Antibody Fv variants against a Nocardiopsis DNA excision repair protein

This site on a DNA excision repair protein from Nocardiopsis mixes opposite charges with nonpolar surface. Aspartates and arginines lie close together along a strand and the loop after it, with leucine, isoleucine and phenylalanine side chains nearby. A binder has to cover the nonpolar parts while supplying partners for the charges and backbone groups that it takes out of water.

Target sequence: MTIWASDNRSGQVREALTMLLSQGVIDDFRIRPDEEFPFHVQVPAGLVPMTEHQAAHFALGATVAHFGRLARGGNGI

Starting Fv: VH: EVQLVQSGAEVKKPGASVKVSCKASGYTDTVDYMHWVRQAPGQGLEWIGGIRPNTGKTKYRQKFQGRVTMTADTSTSTVYMELSSLRSEDTAVYYCARRVPIEEGEYVRTSIDVWGQGTLVTVSS VL: DVQVTQSPSSLSASVGDRVTITCRSSQSVEDRNVPIDLSWYLHKPGKAPQLLIYEVSDRLSGVPDRFSGSGSGTDFTLTISSLQPEDFATYYCMQSTALTGTFGQGTKVEIK

Predicted starting complex, target first:
Amino acid sequence: MTIWASDNRSGQVREALTMLLSQGVIDDFRIRPDEEFPFHVQVPAGLVPMTEHQAAHFALGATVAHFGRLARGGNGI
Amino acid sequence: EVQLVQSGAEVKKPGASVKVSCKASGYTDTVDYMHWVRQAPGQGLEWIGGIRPNTGKTKYRQKFQGRVTMTADTSTSTVYMELSSLRSEDTAVYYCARRVPIEEGEYVRTSIDVWGQGTLVTVSS
Amino acid sequence: DVQVTQSPSSLSASVGDRVTITCRSSQSVEDRNVPIDLSWYLHKPGKAPQLLIYEVSDRLSGVPDRFSGSGSGTDFTLTISSLQPEDFATYYCMQSTALTGTFGQGTKVEIK
């Protein structure tokens, strides 16, 4: 029997949002698991309610963009 | 387990400045927002301002604009509040407080949940 | 600046009484450009404030069941269902965002 990597998708999204918060990429977030849109993420446009899939996609895209900026020293024009 | 430890009591004359420190211990994550709150004798709690330590971004209550400066030193996990042009009505206990995610099961919410012990600032002629 | 008005300013009660404190804010917590928290604190002289209720109605872990919060929009209530000796204190509501805050004026709950 193959043992899975132990973390669930919701926990992985939470960890990614926490990292984005620590880097100043987002200003805040909340998770309310009993709602239709459990992830509430503060972006410049406002507070955006998201499904788990939407939040995972957002966090991945924001992480990739942020690492791209860091790889260029924040001034890679 | 996070603790906030503030600098000791201060006695100042009118017109002087005071700088109070607040050091976070037992927790090294600098994502938390830090708030300063005071209570003068016989008065209620009064919010002064907040700071985001990792960016230095601040907001101050309008009444304190021009007299308060909040700064952070992330290498020491310490935030500071400096209040200038002190008056007798600035005599108060000054608290720092941390706003953090509150995690209960899969819920993540935020509120101000951890407070320093308070710093008495006395302004007297 | 957001205005937060709390009432009554004080009340006298006996152990076992039901106590109700109200809070009104000039800004709705349902204004959704930014997360807004409505919280309740207990404060005793010589001690730091203690969080009881956050997000209007969510009780912090370890806070007794006799404390409950309710309300929506601009109007909020803290209820203590059966007052205990340790509950004689000053109570504050606070409206806050990540970087800002405003306290109500406080309600002192005194022994009758």

All structures and changes in binding described here come from computation, and none has been measured. Numbering runs sequentially along each chain and follows no antibody scheme. Binder residues are marked heavy or light, and unmarked residues belong to the target. Each variant is compared with the parent, meaning the best design up to that point.

With histidine in place of heavy Glu106, tryptophan in place of heavy Val108 and tyrosine in place of light Val34, the binder is predicted to bind worse. In the parent's CDR-H3, heavy Glu106 rests on Pro33, and heavy Val108 fits against Arg14, Phe29 and Ile31 while pairing its backbone with that of Ile31. Light Val34, in CDR-L1, meets Gln42. The variant cannot be placed reliably, so crowding by the tryptophan is only a possibility.

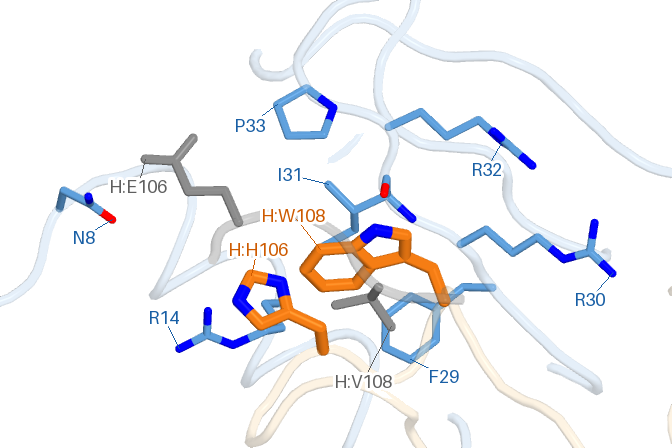
Tryptophan in place of heavy Val108 and histidine in place of heavy Glu106 near Arg14, Phe29, Ile31 and Pro33, on the parent's pose, with old side chains gray, new ones orange and target residues blue. Here and below, any dashes link polar atoms that lie close in one sampled model; the text counts only contacts that most of the models share.

If histidine goes in place of heavy Asn54, tyrosine in place of heavy Arg99 and proline in place of light Glu55, the target is predicted to find the binder a looser partner. In the parent, heavy Asn54 (CDR-H2) hydrogen-bonds to the Ser22 backbone, heavy Arg99 (CDR-H3) pairs with Asp28, and light Glu55 (CDR-L2) forms salt bridges with Arg30 and Arg32. Lost charge pairing may be responsible, but the new pose is too uncertain to tell.

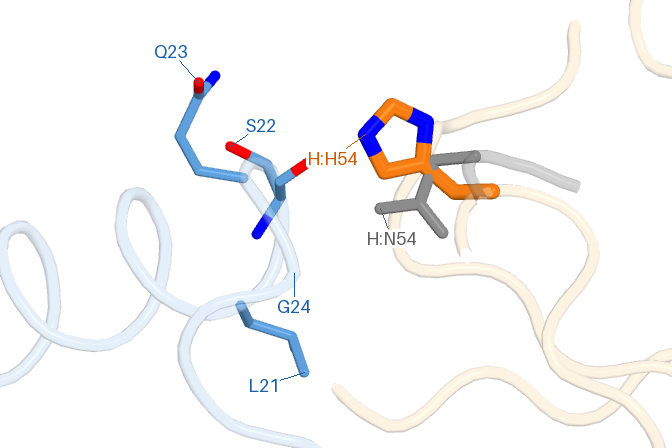
Histidine in place of heavy Asn54, beside Leu21, Ser22, Gln23 and Gly24.

Carrying lysine in place of heavy Arg52, tyrosine in place of heavy Glu103 and arginine in place of heavy Tyr107, the binder is expected to attach less firmly. The parent's heavy Arg52, in CDR-H2, bonds to the Leu21 and Ile26 backbones and pairs with Asp27. In CDR-H3, heavy Glu103 grazes Arg14, while heavy Tyr107 lies on Arg32 and Pro33 and hydrogen-bonds to Asp34. No dependable pose shows what replaces these contacts, and the starting Fv remains the parent.

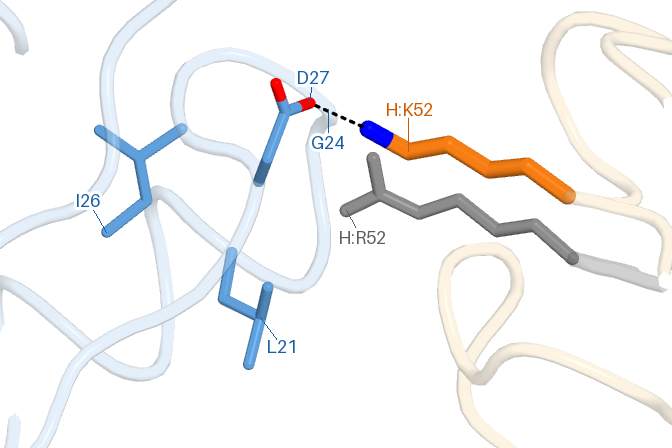
Lysine in place of heavy Arg52, with Leu21, Gly24, Ile26 and Asp27.

As a result of alanine in place of light Pro35, predicted affinity increases greatly. The proline, in CDR-L1, sits against Gln42 and Leu47, whereas the alanine makes a backbone-to-backbone hydrogen bond with Leu47. Proline has no amide hydrogen and restricts the backbone, so removing it probably lets the loop meet this strand better. Elsewhere, light Asp37 pairs with Arg30 and heavy Lys57 takes over Asp27 from heavy Arg52, while CDR-H2 loses bonds to Ser22 and Ile26. This variant becomes the parent.

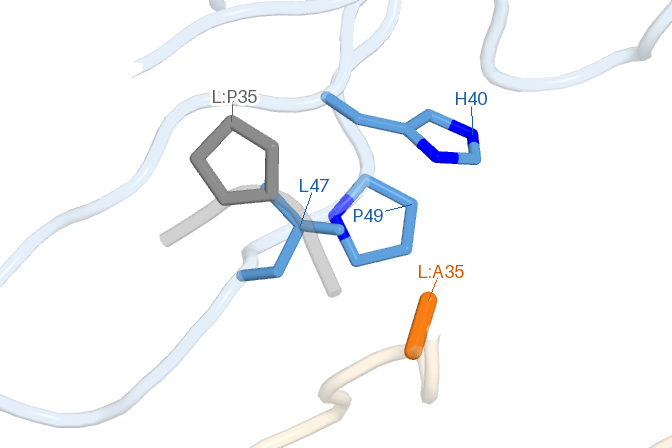
Alanine in place of light Pro35, near His40, Leu47 and Pro49.

With arginine in place of heavy Lys57, threonine in place of heavy Arg99 and tryptophan in place of light Glu55, modelled binding is far worse. Heavy Arg57, in CDR-H2, keeps the salt bridge to Asp27, but the threonine loses Asp28. The tryptophan lies against Arg30 and Arg32 without balancing their charge as glutamate does. That is a likely cost, though the swaps are not separated.

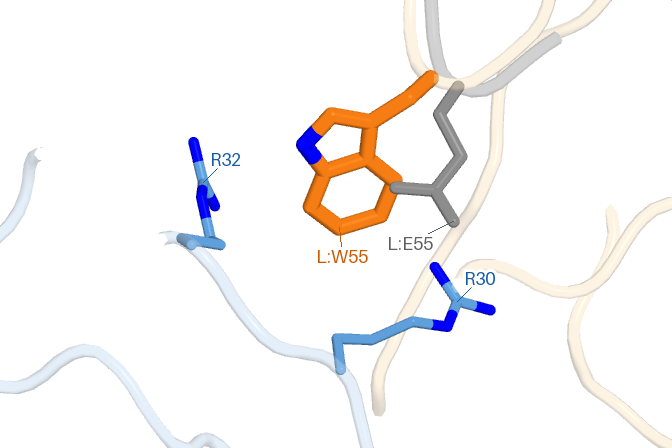
Tryptophan in place of light Glu55, beside Arg30 and Arg32.

If the binder is given lysine in place of heavy Arg99 and asparagine in place of light Thr97, it is predicted to be a looser partner. The parent's arginine pairs with Asp28 and its threonine, in CDR-L3, touches Gln42, but neither replacement keeps a lasting contact. The bond from light Ala35 to Leu47 and the bridge from light Asp37 to Arg30 also go, and new backbone bonds from light Asn33 apparently do not compensate.

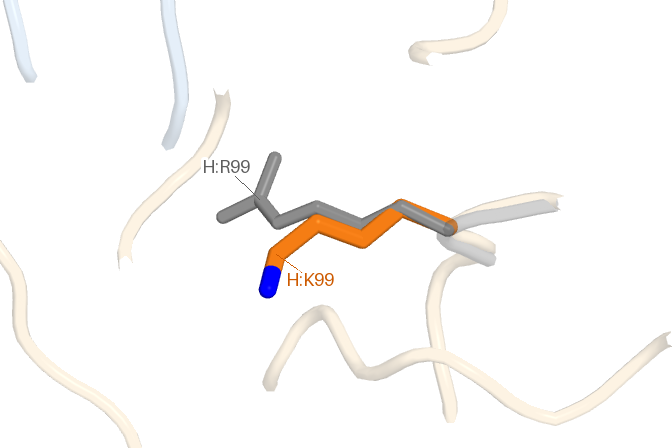
Lysine in place of heavy Arg99, with no target residue near enough to draw.

Carrying leucine in place of light Ala35, the binder is expected to attach more firmly. The backbone bond at this position moves from Leu47 to Gln42, and the longer side chain reaches Asp28, Phe29, Arg30 and Leu47. Covering this strand surface probably explains the gain. The pose shifts, restoring the bond from heavy Arg52 to Ile26 and dropping the salt bridges of heavy Lys57 and heavy Arg99. The leucine is carried forward.

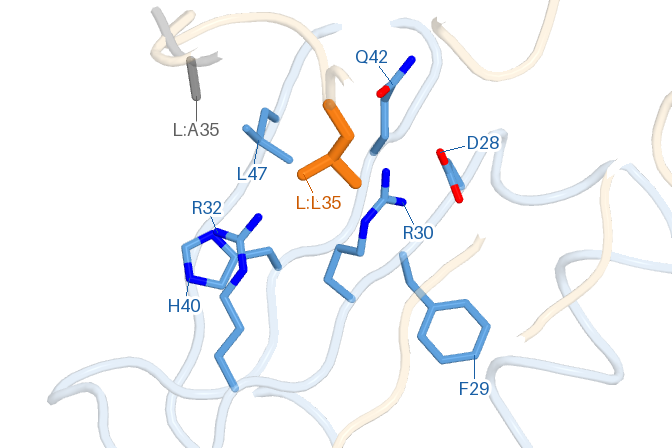
Leucine in place of light Ala35, among Asp28, Phe29, Arg30, Gln42 and Leu47.

As a result of tyrosine in place of heavy Arg52, computed affinity decreases. Tyrosine still touches Gly24, but it trades the Asp27 salt bridge for a hydrogen bond and loses the Leu21 and Ile26 backbones. Heavy Tyr33 also lets go of Asp27. This spot seems to suit arginine, whose charged end can serve backbone carbonyls and a carboxylate at once.

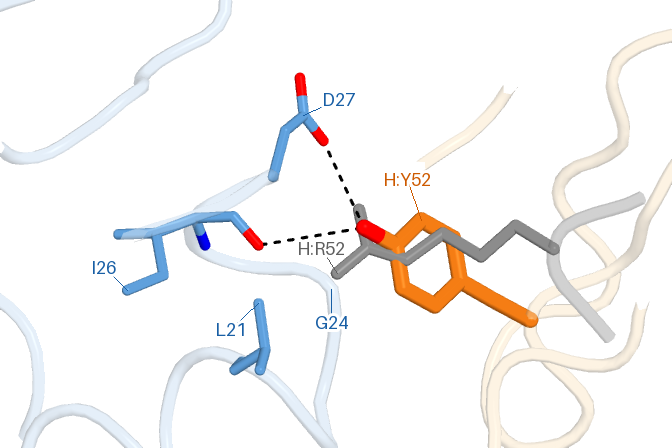
Tyrosine in place of heavy Arg52, with Leu21, Gly24, Ile26 and Asp27.

With serine in place of heavy Asp32 and glutamate in place of light Val34, the binder is predicted to bind about the same. The serine, in CDR-H1, gives up contact with Leu21, and the glutamate only brushes Gln42 and Leu47. Heavy Val31 settles onto Leu21 and Ser22 and heavy Arg99 regains Asp28, which may offset the losses. Neither swap is kept.

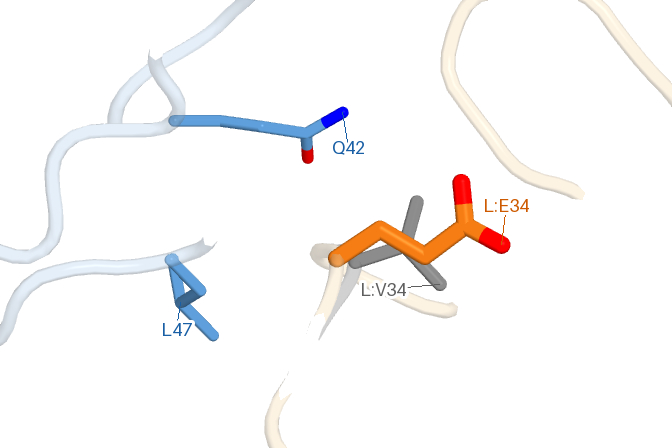
Glutamate in place of light Val34, near Gln42 and Leu47.

If tyrosine is put in place of heavy Glu103, methionine in place of heavy Val108 and glutamine in place of light Leu35, a looser complex is predicted. The tyrosine rests on Arg14 but cannot make the salt bridge that glutamate forms in this parent. The methionine keeps Phe29 and Ile31 but loses Arg14, and the glutamine keeps Arg30, Gln42 and Leu47 but loses Asp28 and Phe29. Any of these losses could contribute.

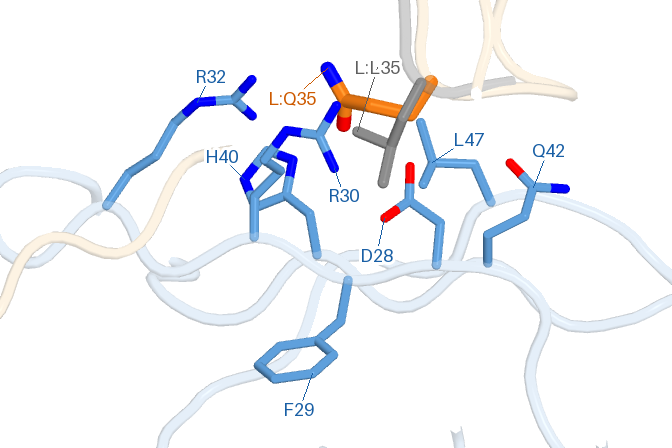
Glutamine in place of light Leu35, among Asp28, Phe29, Arg30, Gln42 and Leu47.

Carrying valine in place of light Arg32, the binder is expected to attach with about equal firmness. Either residue at this CDR-L1 position only skims Leu47, which suggests that the arginine's length and charge add little. The parent stays.

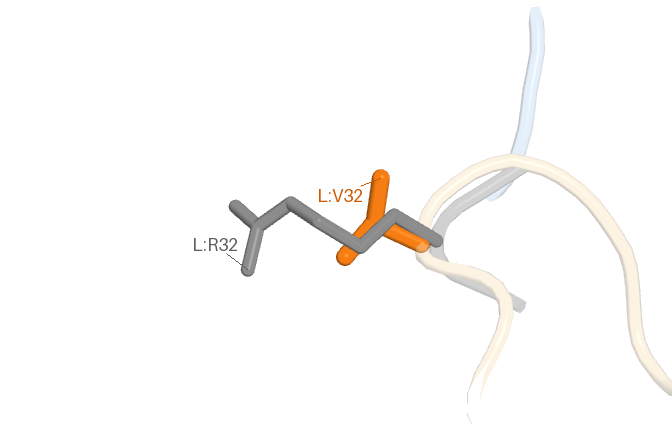
Valine in place of light Arg32, with no target residue within drawing range.

With tyrosine in place of heavy Arg52, tryptophan in place of heavy Gly105 and arginine in place of light Val34, predicted affinity falls steeply. The tyrosine retains only Gly24, and light Arg34 hardly reaches Gln42. The tryptophan, in CDR-H3, lies against Arg14, which glycine scarcely meets. The pose shifts, and heavy Tyr33 and heavy Asn54 lose their bonds to the target backbone. This wider loss of polar contacts may be why the drop exceeds that from the tyrosine alone.

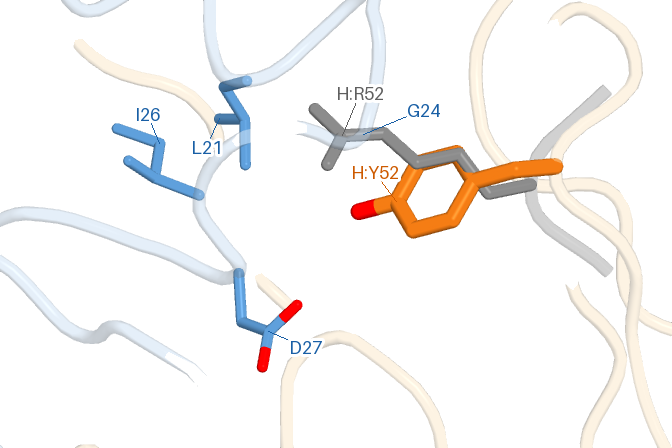
Tyrosine in place of heavy Arg52 on the variant's pose, with Leu21, Gly24, Ile26 and Asp27.

With tryptophan in place of heavy Asp32 and lysine in place of heavy Tyr107, modelled binding is much the same. The tryptophan touches Leu21 as the aspartate does. The lysine keeps Pro33 but gives up Arg32 and Asp34, so the tyrosine's contacts there appear dispensable, or are balanced by new ones such as the backbone bond from light Ile36 to Arg30. The swaps are not retained.

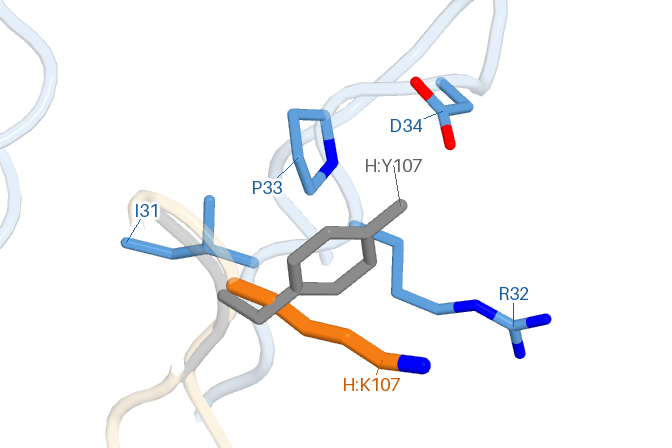
Lysine in place of heavy Tyr107, beside Ile31, Arg32, Pro33 and Asp34.

If valine is engineered in place of light Ala98, the target is predicted to find the binder an essentially unchanged partner. This CDR-L3 position goes from glancing contact with Asp27 and Asp28 to resting on Asp28. Heavy Val31 gains contact while heavy Tyr33 and heavy Arg52 lose some, perhaps an even trade, and the parent stands.

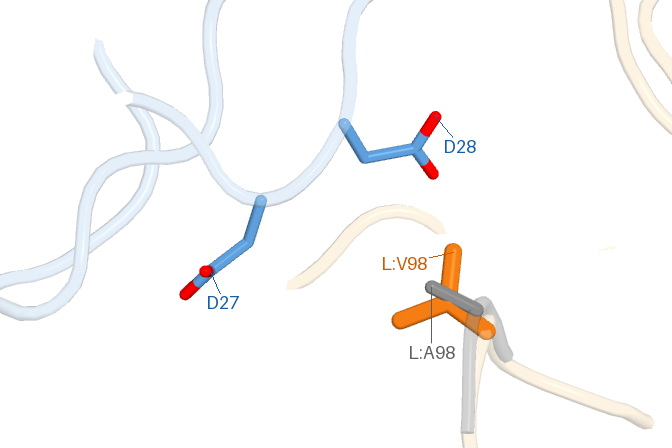
Valine in place of light Ala98, next to Asp27 and Asp28.

Carrying tryptophan in place of heavy Glu103, methionine in place of light Val34 and tryptophan in place of light Ile36, the binder is expected to hold about as firmly. The Arg14 salt bridge goes, contact with Gln42 at light position 34 thins, and neither residue at light position 36 steadily engages the target. Light Asn33 gains a backbone bond to Gln42. These positions seem tolerant, and the parent is unchanged.

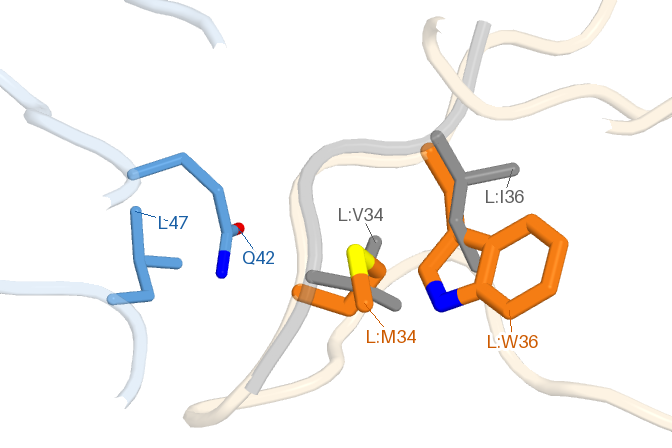
Methionine in place of light Val34 and tryptophan in place of light Ile36, with Gln42 and Leu47.

As a result of leucine in place of heavy Pro101 and proline in place of light Arg32, computed affinity increases. Heavy Pro101, in CDR-H3, has no lasting contact, whereas leucine reaches Thr18 on the helix and Phe29 on the strand. Light position 32 stays at the fringe of Leu47. Heavy Thr110 gains a bond to Asp28, and light Asn33 gains one to Gln42. The new nonpolar contact is the more evident explanation, although proline could also help by stiffening CDR-L1. Both swaps pass into the parent.

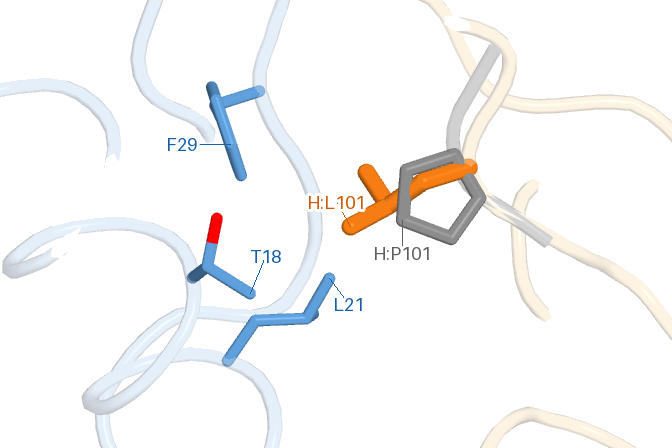
Leucine in place of heavy Pro101, near Thr18, Leu21 and Phe29.

With valine in place of heavy Arg99, the binder is expected to bind about as well. The arginine's bridge to Asp28, which comes and goes between models, is present in this parent. Valine makes no steady contact, and heavy Thr110 closes against Asp28. The bridge therefore seems unnecessary here, and the earlier losses involving this position may reflect their companion swaps or different parents. The arginine stays.

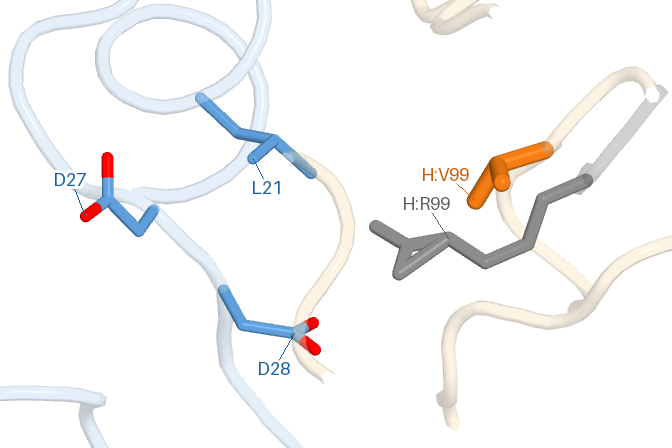
Valine in place of heavy Arg99, with Leu21, Asp27 and Asp28.

If glutamate goes in place of heavy Thr30, aspartate in place of heavy Glu106 and serine in place of heavy Arg109, the binder is predicted to be a tighter partner. Heavy position 30, in CDR-H1, moves its contact along the helix from Ser22 to Thr18, and the shorter aspartate largely withdraws from Pro33. In CDR-H3, the serine hydrogen-bonds to Arg30, where the parent presses an arginine against it. Relief of like-charge repulsion is a reasonable inference, but no swap is tested alone. All three are kept.

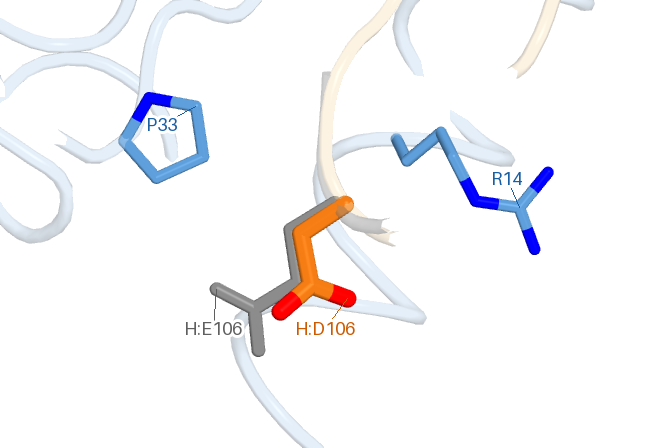
Aspartate in place of heavy Glu106, with Arg14 and Pro33.

This last variant is the best overall, with far better predicted binding than the starting Fv and a confidently modelled interface. It differs from the start by heavy Glu30, heavy Leu101, heavy Asp106, heavy Ser109, light Pro32 and light Leu35.

Final Fv: VH: EVQLVQSGAEVKKPGASVKVSCKASGYTDEVDYMHWVRQAPGQGLEWIGGIRPNTGKTKYRQKFQGRVTMTADTSTSTVYMELSSLRSEDTAVYYCARRVLIEEGDYVSTSIDVWGQGTLVTVSS VL: DVQVTQSPSSLSASVGDRVTITCRSSQSVEDPNVLIDLSWYLHKPGKAPQLLIYEVSDRLSGVPDRFSGSGSGTDFTLTISSLQPEDFATYYCMQSTALTGTFGQGTKVEIK

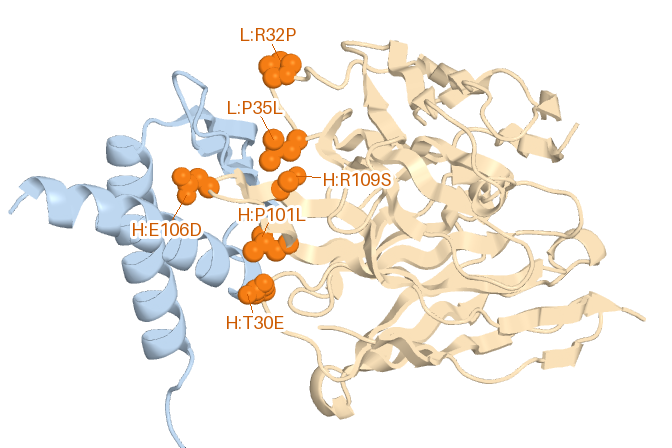
The final complex, with the target pale blue, the binder pale orange and side chains that differ from the start as orange spheres.

The predictions favor a binder that covers the nonpolar surface around Phe29 and Leu47 and hydrogen-bonds to the target's backbone. The clearest evidence comes from single swaps. At light position 35, leucine outranks alanine and alanine far outranks proline, pointing to an available backbone amide and a nonpolar side chain with some reach. At heavy position 52, arginine outranks tyrosine, probably because it serves both Asp27 and the nearby backbone, in a region also held by heavy Tyr33 and heavy Asn54.

Grouped swaps give less certain support for leucine at heavy position 101 and a compact valine at heavy position 108, both against Phe29. Around Arg30 and Arg32, they favor glutamate at light position 55 and a small, neutral hydrogen-bonding residue at heavy position 109. Heavy positions 32, 99, 103 and 107 and light positions 32, 34, 36 and 98 each accept at least one swap with little predicted effect, even where a salt bridge is lost. The predictions argue against proline at light position 35 and against giving up heavy Arg52, and more tentatively against extra bulk at heavy position 108, removing the charge of light Glu55, or setting a positive side chain against Arg30.